# Tuning a minibinder against an actinomycete monooxygenase

The surface to be covered on this monooxygenase from Actinomycetes centers on an exposed β-strand. Its backbone offers hydrogen bonds to a partner strand, while its side chains and the neighboring helix and loops present a mix of hydrophobic and charged groups. An 88-residue minibinder lays its seventh strand along this edge.

Target sequence: MSAAESAMSSGESVGPVLHATPFARTVISAIRDENEQVVVQDEGAYLRVLAPRICRLSRAGLEAATGVAVRFPGELEVVMSSFTGIMQLTEDDAVWRLAGEPS

Starting binder sequence: HRTYTIDEDITVEDGKLTVDVEPDKFSFTVTVDEDEEDGEEELTLKDGDEEIDVTIIIRNGRLTITIRFPDGTPIYFKFNLNELFALQ

Structure prediction before any mutation:
């Protein structure tokens, strides 16, 4: 059992829920590059992305994965139907974290 | 390059979400009760020649706090209220 799966059991996993599109799979690839322990739950039309306690995605990391400029955070928000945890968005970063965890 | 220091403290207790936010030298608190109705509030915080604008929106089970610094760049905090209150 991974740390992300253990944190799911304890309610300590965080991350976005994405529409299952080709772009969302690229977002997931970028998230995996920036986070060590990521679980993806395939819910059919949606992909639930979970990391233990904190999940990070940078615009730079996403653009590296796409190979083109990304309108951030707008294009992320278009494919993100929901999220677990507290989300902080800037022009450069998206962060999902537990309450009381520093960003 | 825009660099702003933001400290925040978030508490969910007894059906109340409390967000204490300290962007740079400013401070404000947002309190949302579990049964809070949708709405929007705006406030301007001033300290000498500096000011920030804060927008607080509750809609569709989400709280969004937007902080706009003098250069116009926003920072957003977003909260899923139903999920947060379920974990208290």
């Amino acid at each position: 059992m991974s740390a992300a799966e253990s944190a799911m059991s304890s309610g300590e996993s965080v991350g976005p829920v994405l529409h299952a599109t080709p772009f969302a799979r690229t977002v997931i690839s970028a998230i995996r590059d920036e986070n060590e322990q990521v679980v993806v739950q395939d819910e059919g039309a949606y992909l639930r992305v979970l990391a233990p306690r904190i999940c990070r995605l940078s615009r730079a990391g996403l653009e590296a994965a796409t190979g083109v400029a990304v309108r951030f955070p707008g294009e992320l928000e278009v494919v993100m139907s929901s999220f677990t945890g507290i989300m902080q968005l800037t022009e450069d970063d998206a962060v999902w974290r537990l309450a009381g965890e520093p960003s | 390059h825009r660099t702003y220091t933001i400290d925040e403290d978030i508490t969910v207790e007894d059906g109340k979400l409390t967000v204490d936010v300290e962007p740079d030298k400013f401070s404000f608190t947002v309190t949302v009760d579990e049964d809070e109705e949708d709405g929007e509030e705006e406030l301007t915080l001033k300290d000498g020649d500096e000011e920030i604008d804060v927008t607080i929106i509750i809609r569709n089970g989400r709280l969004t706090i937007t902080i706009r610094f003098p250069d116009g760049t926003p920072i957003y905090f977003k909260f899923n209220l139903n999920e947060l209150f379920a974990l208290q």

Every complex described here is a computed model, and every binding outcome is a prediction drawn from such models rather than a measurement.

At the start, binder Y76 and K78 form backbone hydrogen bonds with target L89 and M87. The alternating binder residues I75, F77 and F79 rest against target T90, Q88 and I86. From the binder's first strand, I10 also meets target I86, and E8 forms a salt bridge with target R97. Each candidate makes one substitution in the baseline, meaning the best design so far, and is judged against it.

## The two ends of the pairing strand

The first candidate is N80D. Compared with the baseline, it ranks far lower for predicted binding. Binder N80 lies against target F83 and hydrogen-bonds to its backbone and to target S82, whereas with aspartate the model finds no reliable placement for the binder. The side chains are similar in size, so the likely problem is a negative charge where the interface would shield it from water. N80 stays.

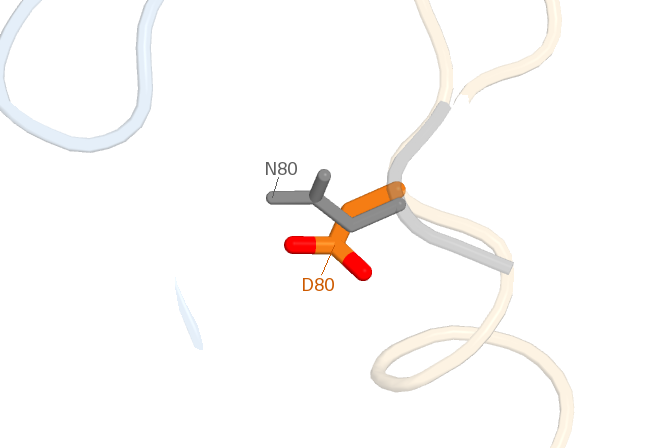
N80D, with the old binder laid onto the new pose and no target residue near enough to draw; close-ups show the old side chain in gray, the new one in orange and target residues in blue. Each close-up shows one of several predicted models, with close polar atoms joined by dashes; only those that persist from model to model count as bonds in the text.

With T73R, the binder is predicted to hold the target more tightly. Threonine, at the other end of the strand, has no steady partner, but arginine lies against target E91 and forms salt bridges with it and target D92. A longer polar side chain plausibly brings this acidic patch within reach. The gain comes even though binder K78 loses contact with target L89 and binder N80 loses its hydrogen bond to target S82. T73R enters the baseline.

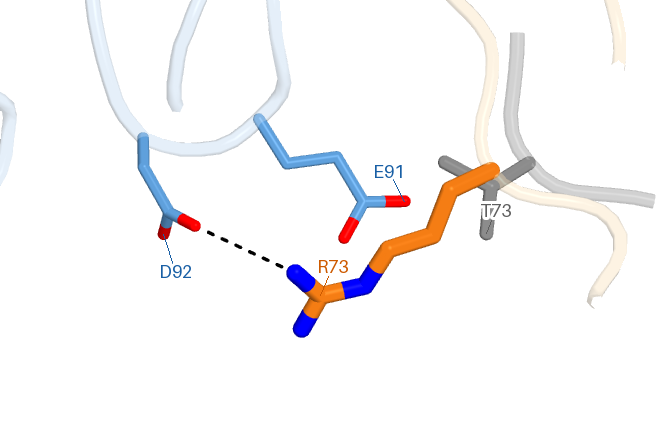
T73R beside target E91 and D92.

The R73K candidate shows essentially unchanged binding in the model. Lysine keeps the packing and salt bridge with target E91 but gives up the bridge to target D92, which suggests that the latter is dispensable. The baseline retains R73.

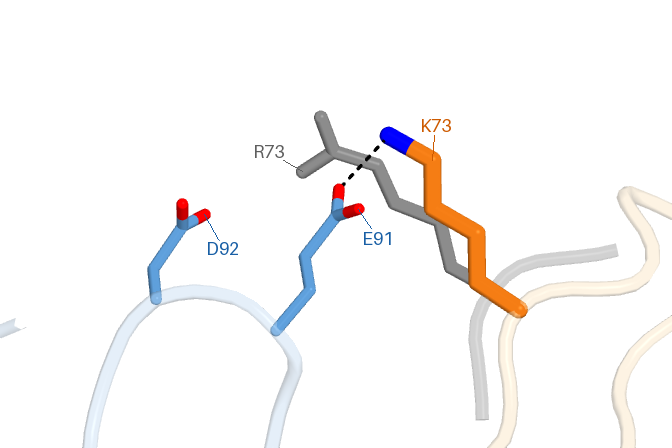
R73K beside target E91 and D92.

Next is R73Q, which the prediction suggests is roughly neutral for binding. Glutamine forms no salt bridges, yet it still leans on target E91 and hydrogen-bonds to target D92. Since arginine, lysine and glutamine perform alike, reach and polarity seem to matter more here than positive charge. R73 again stays.

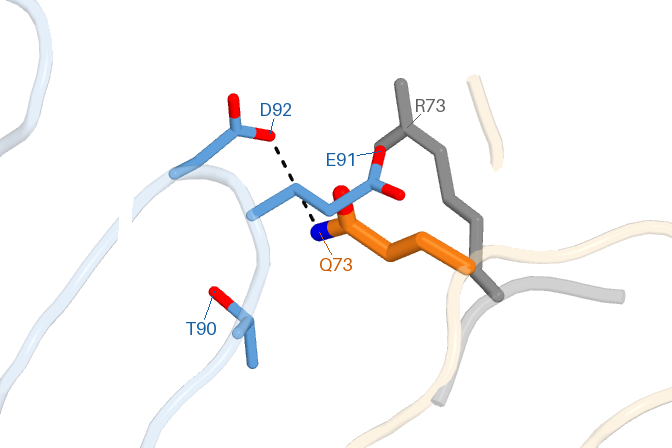
R73Q with target T90, E91 and D92.

## Around target F83

Once K78R is introduced, the binder is expected to bind more loosely. Binder K78 forms a salt bridge with target E77, lies across target F83 and M87, and pairs with the backbone of M87. Arginine does all the same things, so the contacts do not explain the loss. The substitution is set aside.

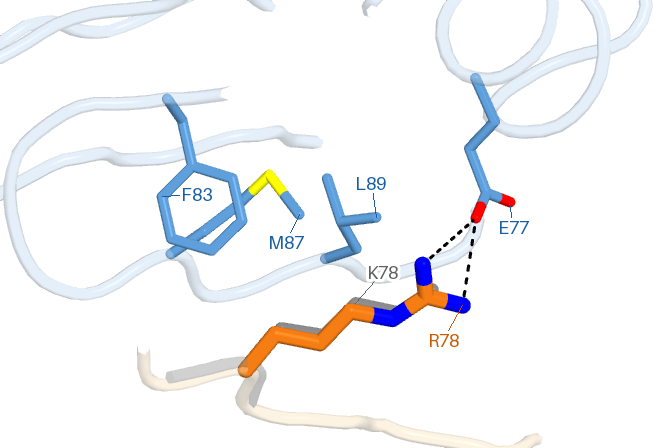
K78R among target E77, F83, M87 and L89.

The N80V candidate brings no real gain or loss in predicted binding. Valine keeps contact with target F83 but cannot make asparagine's hydrogen bond to its backbone. Elsewhere, binder R62 picks up a hydrogen bond to the backbone of target S81, which may compensate. Tolerance of a nonpolar residue supports the idea that aspartate's trouble is its charge, more than a missing hydrogen bond. N80 is retained.

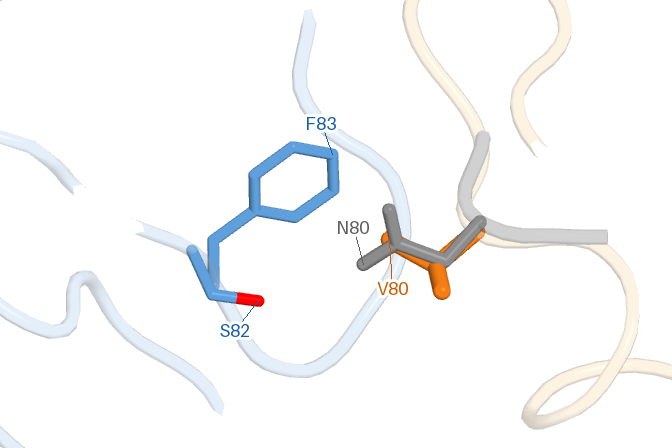
N80V next to target S82 and F83.

Against the baseline, E83Y ranks lower for predicted binding. E83, in the binder's helix, hydrogen-bonds to the backbone of target G85. Tyrosine loses that bond and only grazes target T84, although binder K78 regains contact with target L89. A carboxylate is a good partner for a backbone NH, and the bulky ring apparently offers no equivalent. E83 stays.

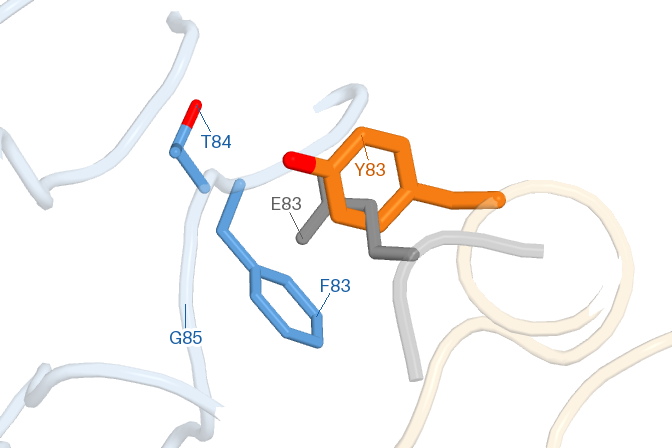
Binder substitution E83Y near target F83, T84 and G85.

## The binder's N-terminal segment

With T5Y, the modeled binder appears to bind about as tightly as before. Neither threonine nor tyrosine at this loop position makes a lasting contact with the target. A larger side chain generally adds little unless it has a surface to meet, and the baseline keeps T5.

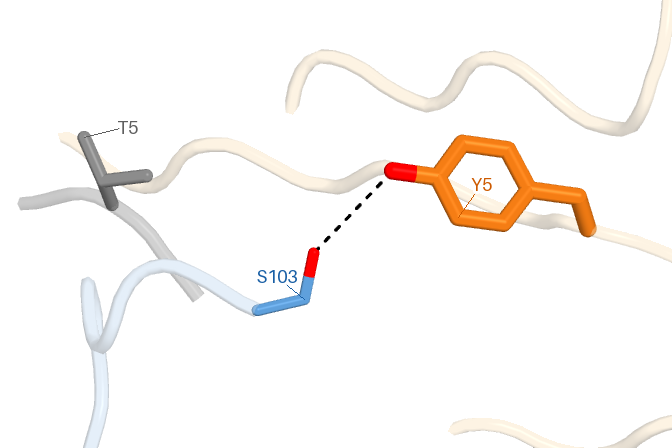
T5Y with target S103, the old binder laid onto the new pose.

The D7R candidate shows greatly reduced predicted binding. Binder D7, in the first strand, has no steady target contact, yet arginine leaves the complex without a dependable pose. Direct contacts cannot account for this. Reversing the charge might disturb the binder's own structure or the adjacent salt bridge from binder E8 to target R97, but both ideas are conjecture. D7 is kept.

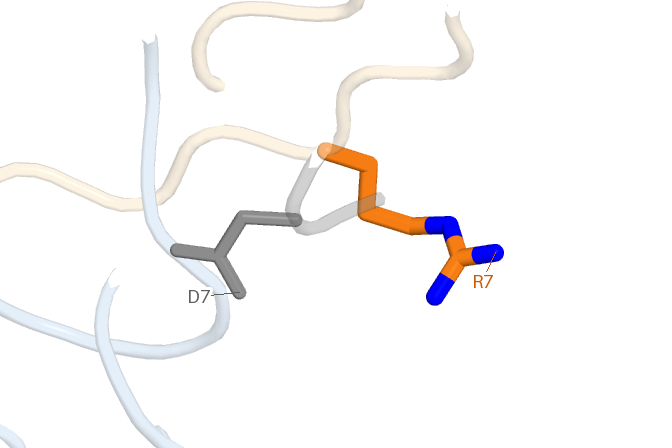
D7R, with the old binder laid onto the new pose and no target residue close enough to show.

## The middle of the pairing strand and the adjoining helix

Turning to K78T, the prediction is that it hurts binding severely. Lysine spans target F83 and M87 and reaches target E77, whereas the threonine variant cannot be placed with confidence. Threonine usually suits a β-strand, but it is probably too short to cover this surface. The baseline is unchanged.

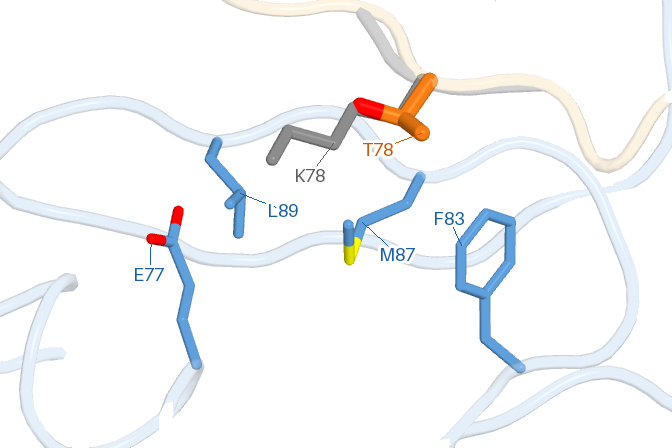
K78T with target E77, F83, M87 and L89.

Once F79H is in place, the binder is predicted to bind far more loosely. Binder F79 sits against target I86, and with histidine the docking becomes uncertain. Both side chains are aromatic, but the smaller, more polar histidine is likely a poor match for an isoleucine. F79 stays.

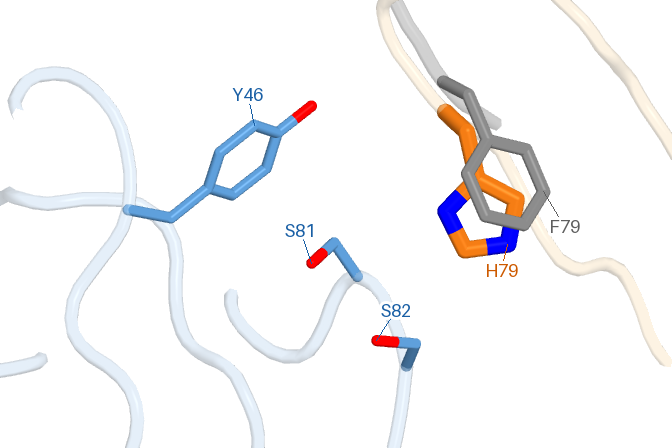
F79H with target Y46, S81 and S82, the old binder laid onto the new pose.

The Y76N candidate is one to drop, with far worse predicted binding. Binder Y76 both hydrogen-bonds to target L89 through the backbone and packs against it, while asparagine yields no trustworthy arrangement. Asparagine could in principle make the same backbone bond, so the strand pairing appears to need support from a large, mostly hydrophobic side chain.

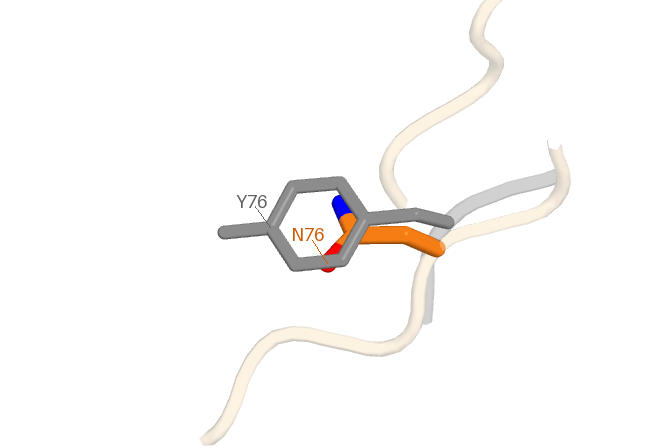
Y76N, with the old binder laid onto the new pose and no target residue within drawing range.

Set against the baseline, K78Y ranks higher for predicted binding. Tyrosine gives up the salt bridge to target E77, preserves the backbone bond to target M87 and the packing against F83 and M87, and adds contact with target L89. A broad ring seems to suit this hydrophobic patch well enough to outweigh the lost charge pair. K78Y joins T73R in the baseline.

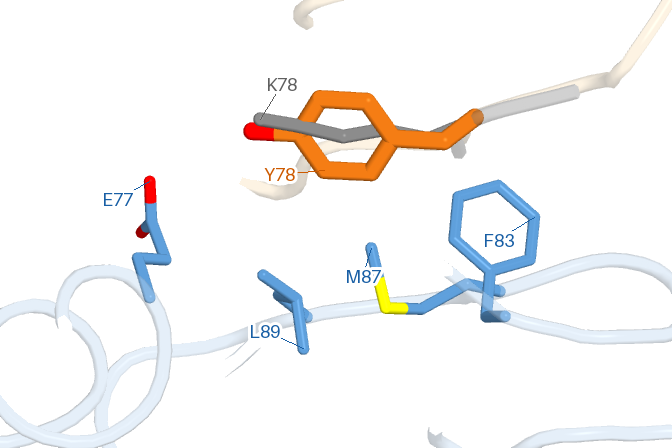
K78Y among target E77, F83, M87 and L89.

With E83T, the binder is computed to bind much less tightly. Glutamate reaches from the binder's helix to the backbone of target G85, while threonine leaves the binding geometry unresolved. Both a larger and a smaller replacement fare worse, which suggests that glutamate's particular length and carboxylate matter. Threonine's low helix propensity may add to the cost. E83 is retained.

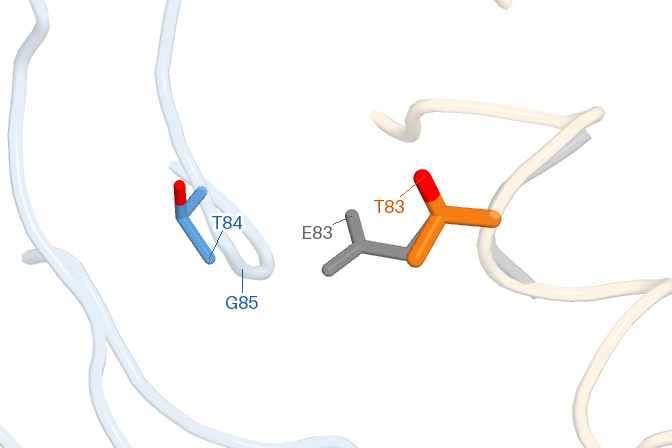
E83T near target T84 and G85.

The Y76W candidate shows improved binding in the model. Tryptophan keeps tyrosine's backbone bond and packing with target L89, and it also reaches target P73 and T90. The order of asparagine, tyrosine and tryptophan is consistent with a site that rewards more nonpolar surface. Y76W is carried forward.

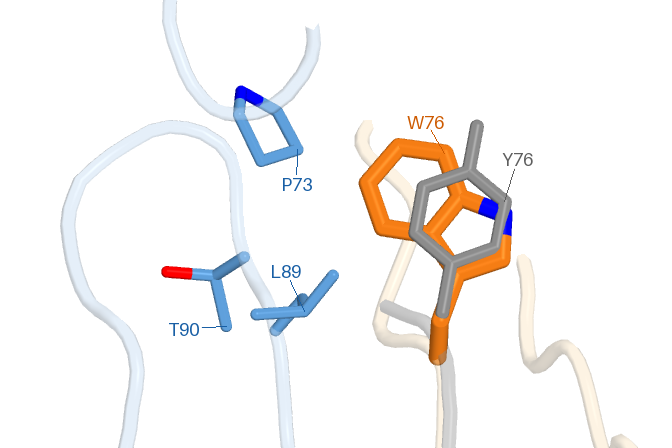
Y76W against target P73, L89 and T90.

As for Y78L, the prediction is that it weakens binding. Leucine touches target F83, M87 and L89 just as tyrosine does and keeps the backbone bond to M87, so the contacts alone do not separate them. A flat ring may cover the patch more fully than a branched aliphatic group. Y78 stays.

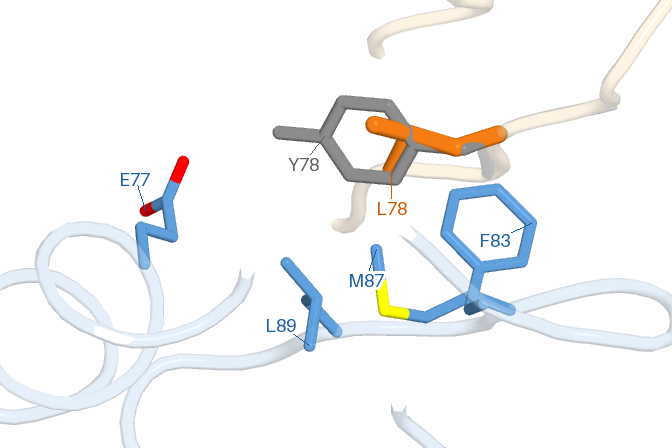
Y78L among target E77, F83, M87 and L89.

## The interface as a whole

The best design combines T73R, Y76W and K78Y. It ranks far above the start for predicted binding, and its interface is modeled with confidence.

Final binder sequence: HRTYTIDEDITVEDGKLTVDVEPDKFSFTVTVDEDEEDGEEELTLKDGDEEIDVTIIIRNGRLTITIRFPDGRPIWFYFNLNELFALQ

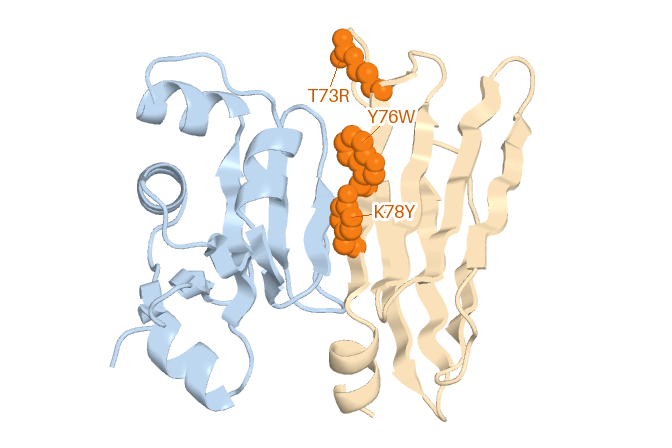
The final complex, with the target in pale blue, the binder in pale orange and the side chains changed by T73R, Y76W and K78Y as orange spheres.

The predictions favor a binder strand that pairs with the backbone of target M87 and L89 and covers the adjoining surface with aromatic rings. Of the residues tried, tryptophan does best at binder position 76, against target P73, L89 and T90, and tyrosine does best at 78, over target F83, M87 and L89. Phenylalanine is preferred at 79, against target I86.

Around this core, the models favor glutamate at binder position 83 and an uncharged residue, asparagine or valine, at 80. Position 73 prefers a long polar side chain, with arginine, lysine and glutamine about equal. The R73 salt bridges are not among the final model's contacts, where binder P74 meets target E91, so they are a less certain feature than the aromatic packing.

The predictions argue against short polar residues at binder positions 76 and 78, arginine or leucine in place of tyrosine at 78, histidine at 79, aspartate at 80, and tyrosine or threonine at 83. They also disfavor arginine at position 7, even though the aspartate there has no steady contact with the target.